# Reading a nanobody interface on an EVE domain protein, one substitution at a time

The target is the EVE domain-containing protein from Alkalicoccus, possibly a single domain of it, and the binder is a 119-residue nanobody (VHH). All structures and binding outcomes in this document are computational predictions, not measurements.

Target sequence: MAQQSSSYLLNTNFKYNPEAHEAMLREGKAAAFYSPWKEKIERIQEGDRVFLYQSGTGIVAVGIGSGILDTQEYRGDPEEEYFTPLDQFHILKTPLSAPEMRQAAQSQFMFAQTMIALKQAQSDRLWNYIQENRL

Starting nanobody: EVQLQESGGGLVQAGGSLRLSCAASGRTSDIVQVGWFRQAPGKEREFVAEIYWDSGSTYYADSVKGRFTISRDNAKNTVYLQMNSLKPEDTAVYYCAALAETPYSEVYWGQGTQVTVSS

The predicted pose of the binder on its target:
């Protein structure tokens, strides 16, 4: 069967957990914590696009799923962080705000619970705009 | 953890006005933004307006700019959508939604309120 790449918008949860947000950016990874949210990281496959979103700011980084899933201790609780390293990781020179995301994607998509899947057309427009204008 | 209840919908003639309310309860201190969305029969839910909790900045869909105003009453944890110059095309179920950042980022939705604009 033909393999389809997926695309995800992942909220870094900056207001509540700025330390985790900073680690995702520093290490170039997509991460989530505690059930049922951490298991969402399992959905990210090799080649998938990942857009890291900071509430109130917009998309701050992009990358490509490595296909590697790993876990680690979080705040003393074993295996409560799931993460996947992101290949081709880039922090945007200028974050892409929510209104700019809607305009670039030509889409009314919602902002993001922990992780949401993007439609292919949304992802292509958003990715191409970011590559051309914000890296 | 965050509960949202919309009110203020109803039947109105074209050119009329309505004010929708979205009352938030529960862990409201975690809210980072609130938005209004609408869904007409057979269509996907669409963005109408949003307000950012900390900055108070507002943004609108092009179709409602100049006619709708989103605002917030800080003391009541309530967000309003003032809808003026209503058109039949504004007929929809209107939902409020809140993005909250708790240990996990979550979007909470109200149950919706019907707005019907007759010609």
């Amino acid at each position: 069967m033909a393999q389809q790449s997926s695309s995800y918008l992942l909220n870094t949860n900056f207001k509540y957990n700025p330390e985790a947000h900073e680690a995702m950016l520093r290490e170039g990874k997509a991460a989530a914590f505690y059930s049922p949210w951490k298991e969402k990281i399992e959905r990210i496959q090799e080649g998938d696009r990942v857009f890291l979103y900071q509430s109130g700011t917009g998309i701050v980084a992009v990358g490509i799923g490595s296909g590697i899933l790993d876990t680690q201790e979080y705040r003393g609780d074993p295996e409560e962080e799931y993460f996947t390293p992101l290949d081709q990781f880039h922090i945007l020179k200028t974050p892409l705000s929510a209104p700019e995301m809607r305009q670039a994607a030509q889409s009314q998509f919602m902002f993001a619970q922990t992780m949401i899947a993007l439609k292919q057309a949304q992802s292509d427009r958003l990715w191409n705009y970011i590559q051309e204008n914000r890296l | 953890e965050v509960q949202l209840q919309e009110s203020g919908g109803g039947l109105v003639q074209a050119g009329g006005s309505l004010r929708l309310s979205c009352a938030a309860s529960g862990r409201t201190s975690d809210i980072v933004q609130v938005g209004w969305f609408r869904q007409a029969p057979g269509k996907e839910r669409e963005f109408v307006a949003e307000i950012y909790w900390d900055s108070g900045s507002t943004y609108y869909a092009d179709s409602v700019k100049g006619r709708f105003t989103i605002s917030r009453d800080n003391a009541k944890n309530t967000v309003y959508l003032q809808m003026n110059s209503l058109k039949p095309e504004d007929t929809a179920v209107y939902y409020c939604a809140a993005l909250a950042e708790t240990p996990y980022s979550e979007v909470y939705w109200g149950q919706g309120t019907q707005v019907t604009v007759s010609s």

Numbering runs sequentially along each chain, so the nanobody numbers are not Kabat or IMGT positions.

## The site

The target surface combined strand residues Asn11, Phe33 and Tyr53, helix residues Trp37, Ala98, Pro99 and Arg102, and several loops. One loop carried Asn13 to Tyr16, with the positive charge of Lys15. Another ran from Gln108 to Thr114 and offered greasy Phe109, Met110 and Phe111.

In the starting model, the nanobody's CDR2 residue Glu50 formed a salt bridge with target Arg102. Its CDR3 did much of the remaining work: Leu99 and Val107 lay against Phe111, Glu101 reached the Asn13 to Lys15 stretch, and Tyr104 sat by Phe33 and Trp37.

## CDR2 at Pro99, and the first CDR3 positions

The first candidate carried Tyr59Leu in CDR2. Tyr59 had rested against target Pro99. The substitution was strongly disfavored by the calculation, so the starting nanobody remained the working design. The model found no dependable placement for Leu59, leaving no new contacts to read. One possible reason is that leucine lacks tyrosine's polar hydroxyl, and a wholly greasy side chain may suit this spot poorly.

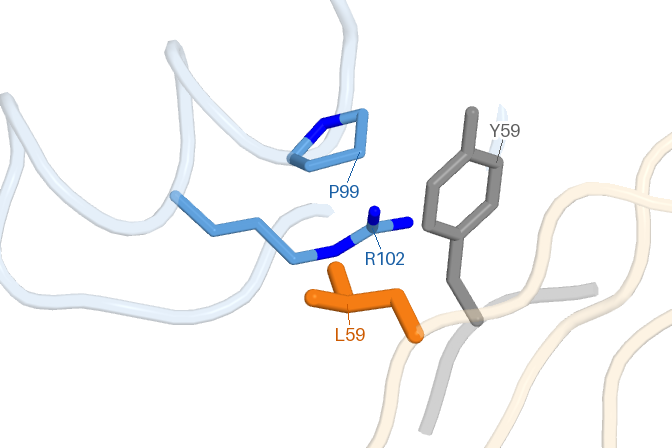
Close-up of Tyr59Leu near target Pro99 and Arg102, with the old side chain in gray, the new one in orange and the target's residues in blue. Throughout, dashed lines are the polar contacts of just the one model drawn; only those that persist from model to model count as bonds in the text.

Next came Tyr104Ile in CDR3, replacing the aromatic ring that had touched target Phe33 and Trp37. This candidate came out ahead in the prediction by a plain margin and became the working design. Ile104 kept the contact with Trp37 but not the one with Phe33, while the binder's Glu101 gained a hydrogen bond to Asn11. A smaller greasy side chain may simply fit better beside Trp37.

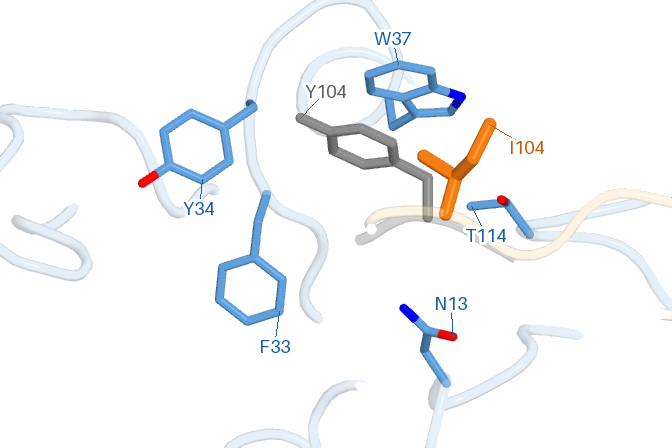
Close-up of Tyr104Ile with target residues Asn13, Phe33, Tyr34, Trp37 and Thr114.

Leu99Ala trimmed another CDR3 side chain, one that lay against target Phe111. Computed binding went down, clearly though not drastically, and Leu99 stayed. Ala99 still touched Phe111, and binder residues Ala97 and Val107 picked up contacts with Phe111 and Gln113 respectively. Against that, Gln33 lost its hydrogen bond to Tyr53 and Glu101 lost the one to Asn11. Alanine's smaller greasy surface probably covered Phe111 less well.

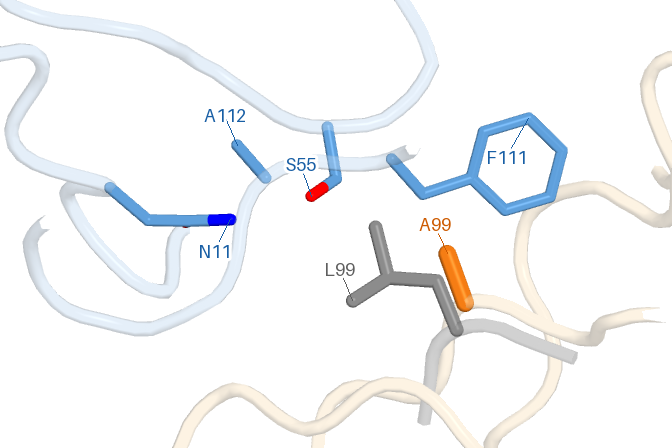
Close-up of Leu99Ala with target residues Asn11, Ser55, Phe111 and Ala112.

## Charge and polarity around Lys15 and Thr114

Asp54Lys reversed a charge in CDR2, where Asp54 made only slight contact with target Lys15. The calculation judged it much worse, and the aspartate was retained. Lys54 had no reliable modelled position. The likely problem is a second positive charge brought close to Lys15.

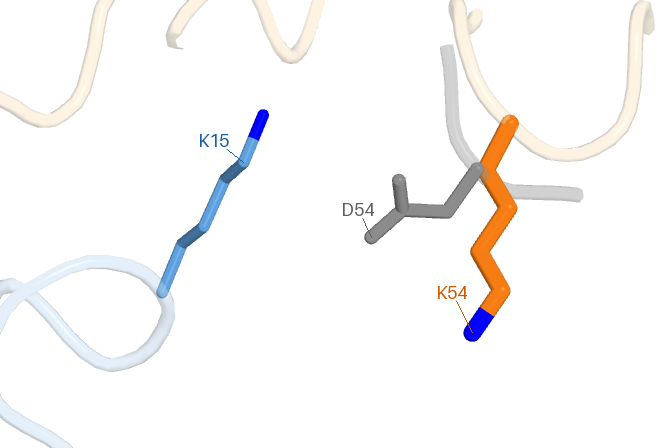
Close-up of Asp54Lys beside target Lys15.

The following candidate carried Ser105Asn in CDR3. Ser105 had been busy: its side chain hydrogen-bonded to target Asn11 and Asn13, it lay against Asn11 and Gln113, and its backbone bonded to Thr114, including a backbone-to-backbone link. The substitution was computed to be highly unfavorable, and the working design kept its serine. No trustworthy contacts emerged for Asn105. Asparagine is polar too, so polarity alone was evidently not enough; its longer side chain may have been hard to fit.

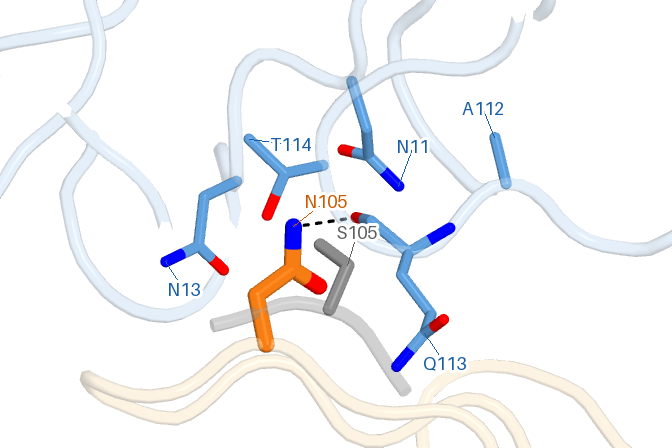
Close-up of Ser105Asn with target residues Asn11, Asn13, Ala112, Gln113 and Thr114.

Glu101Tyr changed a CDR3 residue whose side chain hydrogen-bonded to target Asn11 and Ser55 and to the backbone of Phe14 and Lys15, while also resting against Asn13 and Lys15. It was expected to hurt binding badly, and Glu101 was kept. The model could not place Tyr101 with confidence. Tyrosine has no negative charge to offer Lys15, which plausibly accounts for much of the loss.

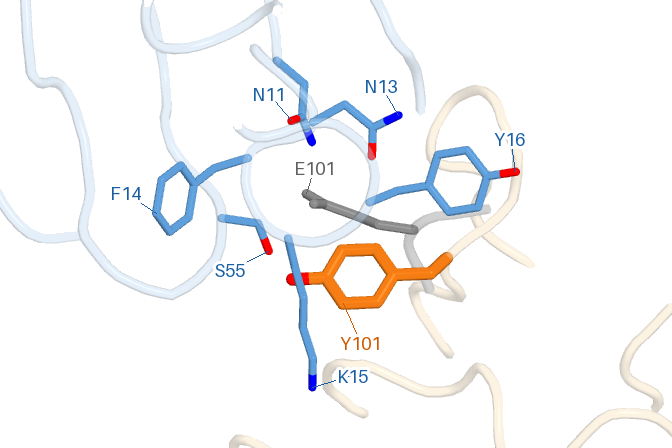
Close-up of Glu101Tyr with target residues Asn11, Asn13, Phe14, Lys15, Tyr16 and Ser55.

## CDR1 and CDR2 changed together

The next candidate combined Gln33Lys and Tyr59Trp. Gln33, in CDR1, hydrogen-bonded to target Tyr53 and touched Phe111; Tyr59 still sat against Pro99. The pair fell far behind in the prediction and was not carried forward. Neither new residue had a dependable placement. Lysine's added charge beside Phe111 may have been costly, but the two substitutions were never separated here.

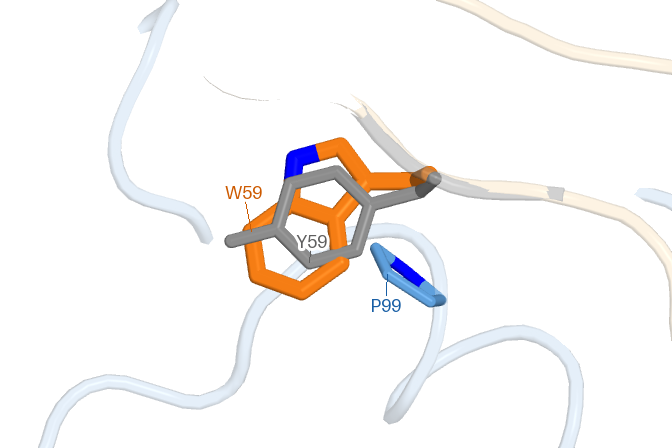
Close-up of Tyr59Trp near target Pro99, with the variant laid onto the earlier design's pose.

Gln33Leu with Tyr59Met came next, at the same two positions and with the same contacts at stake. It too was heavily disfavored by the calculation, leaving the working design unchanged. Again the model offered no firm contacts for either residue. Met59 resembled the earlier Leu59 in being greasy, which may have contributed, though the share owed to Leu33 is unknown.

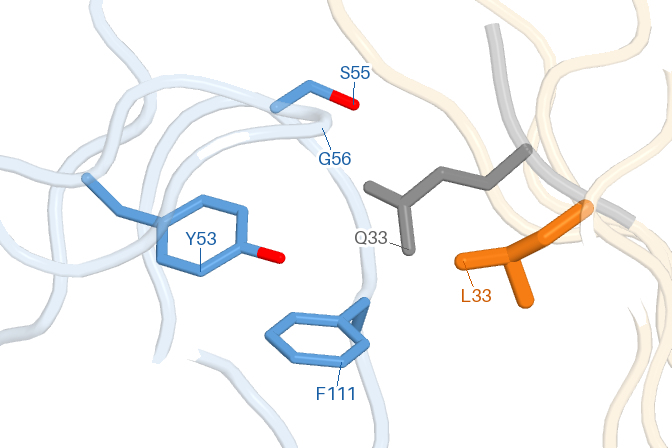
Close-up of Gln33Leu with target residues Tyr53, Ser55, Gly56 and Phe111.

## CDR3 from Glu101 to Val107

Glu101Phe revisited the glutamate that bonded to Asn11, Ser55 and the backbone of Phe14 and Lys15. Computed binding went down by a large margin, and the glutamate stayed once more. Phe101 had no reliable pose. Phenylalanine can neither carry a charge nor form side-chain hydrogen bonds, so it probably could not replace what Glu101 supplied.

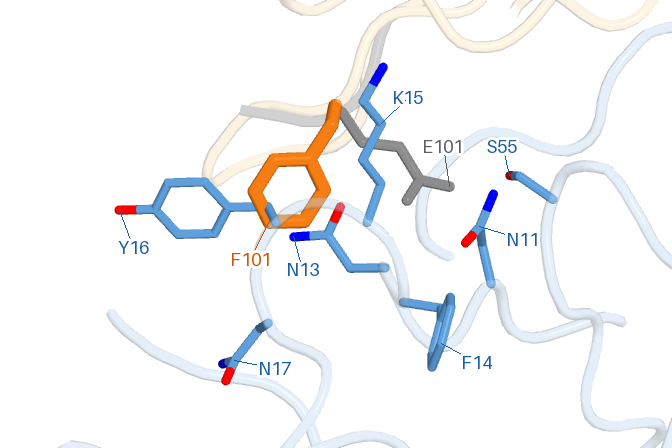
Close-up of Glu101Phe with target residues Asn11, Asn13, Phe14, Lys15, Tyr16, Asn17 and Ser55, with the variant laid onto the earlier design's pose.

Leu99Met exchanged one greasy side chain for another against target Phe111. The prediction put it far behind, and Leu99 remained. With no confident placement for Met99, the contacts do not explain so large a drop. Methionine's longer, more flexible shape is one possible cause.

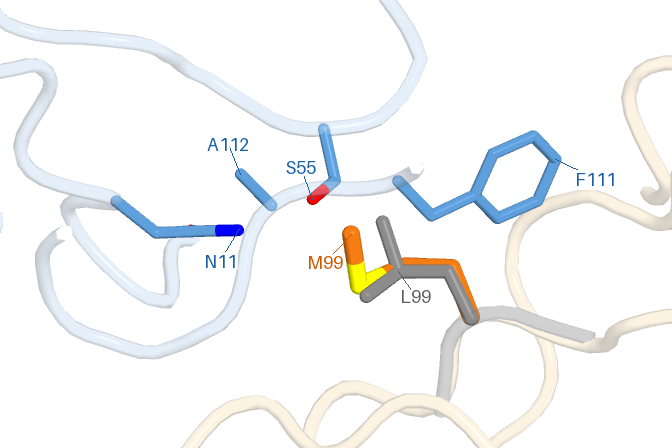
Close-up of Leu99Met with target residues Asn11, Ser55, Phe111 and Ala112.

Another double candidate joined Ile104Tyr, which restored the starting residue beside Trp37, to Val107Asp, at a position where valine touched Phe111. The combination was expected to hurt severely and was set aside. Neither side chain was placed reliably. A negative charge next to greasy Phe111 is a plausible liability, but the pair does not show how much each substitution cost.

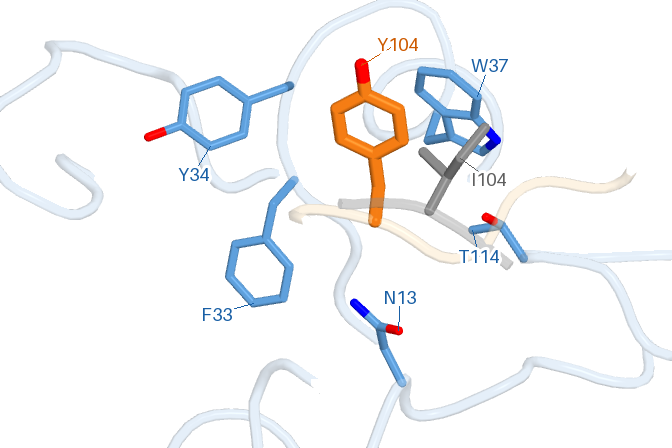
Close-up of Ile104Tyr with target residues Asn13, Phe33, Tyr34, Trp37 and Thr114.

Ser105Pro returned to the serine with side-chain bonds to Asn11 and Asn13 and backbone bonds to Thr114. This substitution was favored by the calculation, and the working design now carried Pro105. The serine's side-chain hydrogen bonds were gone, yet the backbone-to-backbone link with Thr114 survived, and proline lay against Asn11, Asn13, Trp37 and Thr114. Nearby, Ile104 gained contact with Tyr34, while Gln33 lost its bond to Tyr53. Proline's compact greasy surface beside Trp37 may have outweighed the lost polar contacts.

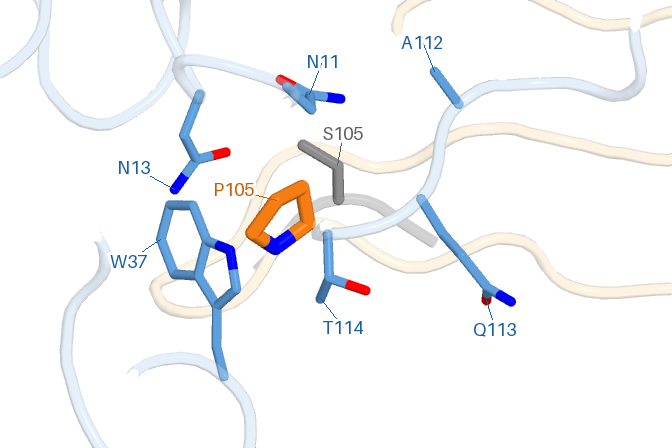
Close-up of Ser105Pro with target residues Asn11, Asn13, Trp37, Ala112, Gln113 and Thr114.

## Pro99, the tyrosine pair and the lightly touched edges

The next candidate combined Tyr59Asn in CDR2 with Pro103His in CDR3. Tyr59 rested against Pro99; Pro103 touched Tyr16 and made a backbone hydrogen bond to Asn13. Together they came out plainly ahead in the prediction and were both carried forward. Asn59 kept the Pro99 contact. His103 lost the backbone bond but touched both Tyr16 and Tyr34, where its aromatic ring may be well suited. The gain belongs to the pair, since neither was tried alone.

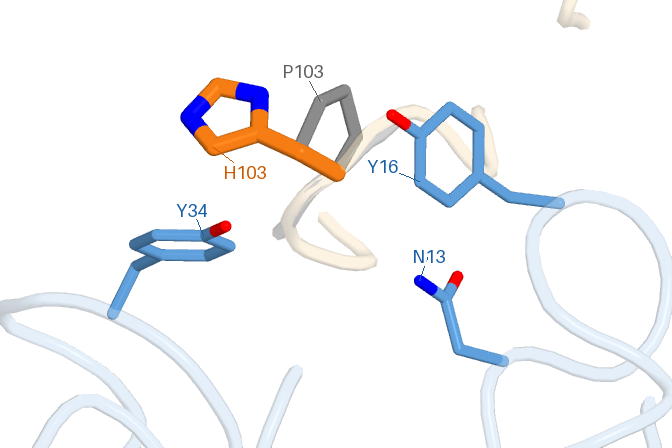
Close-up of Pro103His with target residues Asn13, Tyr16 and Tyr34.

Glu106Gln removed a negative charge from a CDR3 residue that by then only grazed target Gln113. The calculation saw practically no difference, and Glu106 was kept. Gln106 made the same faint contact, and Val32 in CDR1 lost its touch on Ser55. With so little contact at position 106, the charge probably mattered little.

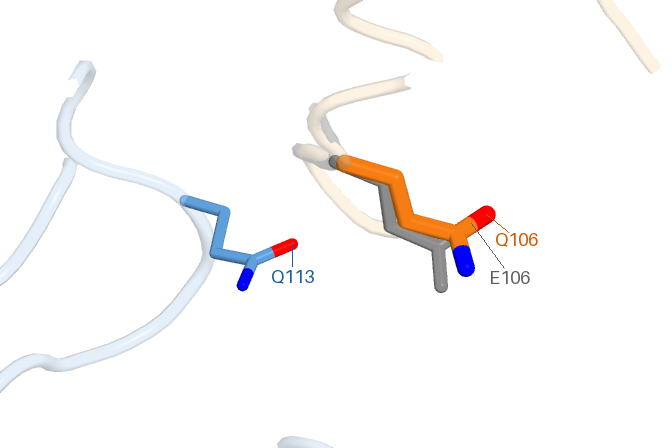
Close-up of Glu106Gln near target Gln113.

Asp30Gln altered a CDR1 residue lying at the margin of Lys15. Computed binding was essentially unchanged, and the working design stood. Gln30 brushed Tyr16 instead. Asp54 gained a salt bridge with Lys15, but Ser29 lost its backbone hydrogen bond to that lysine and Val32 its contact with Ser55. These gains and losses may roughly have cancelled.

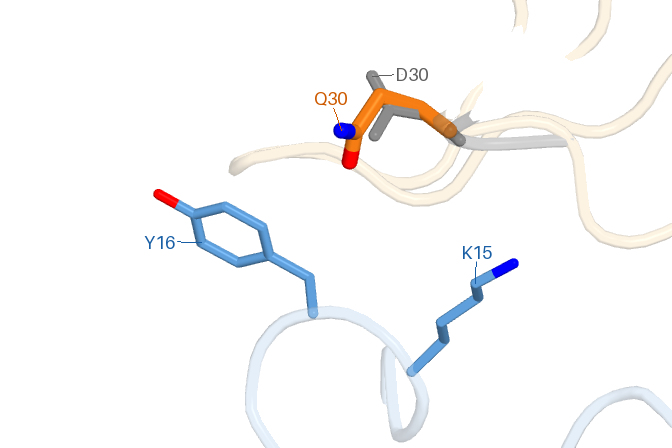
Close-up of Asp30Gln with target residues Lys15 and Tyr16.

## The final design

The overall best was the working design with Tyr104Ile, Ser105Pro, Tyr59Asn and Pro103His. It was computed to be far more favorable than the starting nanobody, and its interface was modelled with confidence.

Final nanobody: EVQLQESGGGLVQAGGSLRLSCAASGRTSDIVQVGWFRQAPGKEREFVAEIYWDSGSTNYADSVKGRFTISRDNAKNTVYLQMNSLKPEDTAVYYCAALAETHIPEVYWGQGTQVTVSS

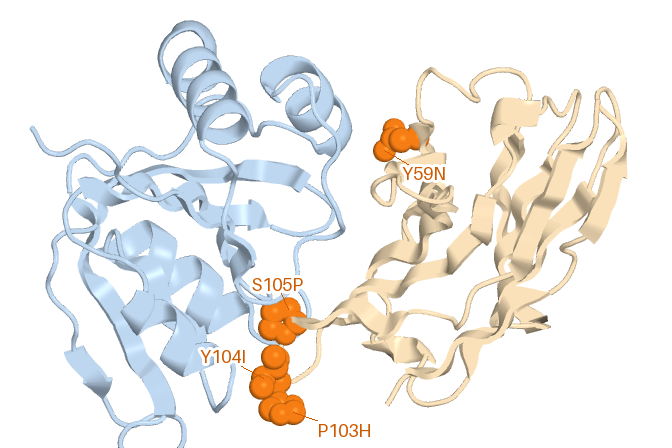
The whole final complex, with the target in pale blue, the binder in pale orange and the side chains that differ from the start shown as orange spheres.

## What this target wants from a binder

The predictions favor a CDR3 that mixes one well-placed acid with compact greasy side chains. Glu101 looks central: it meets Asn11, Ser55, Lys15 and the nearby loop backbone, and both aromatic replacements were heavily disfavored. Leucine at 99 is preferred against Phe111, since shortening it to alanine was predicted to hurt and changing it to methionine to hurt more.

Beside Trp37, isoleucine at 104 and proline at 105 were each favored when changed alone. Asparagine at 105 was not, so losing serine's side-chain bonds is tolerable in the model only with a suitable replacement. Histidine at 103, near Tyr16 and Tyr34, and asparagine at 59, against Pro99, are supported only as a pair. Leucine alone at 59 was strongly disfavored.

Negative charge appears to suit the surroundings of Lys15 and Arg102. Glu50 holds a salt bridge to Arg102 in the final model, though it was never varied, and lysine at 54 is best avoided. Positions 30 and 106 appear tolerant of glutamine. Lysine or leucine at 33 and aspartate at 107 appeared only in losing pairs, so caution there is reasonable, but the blame remains unassigned.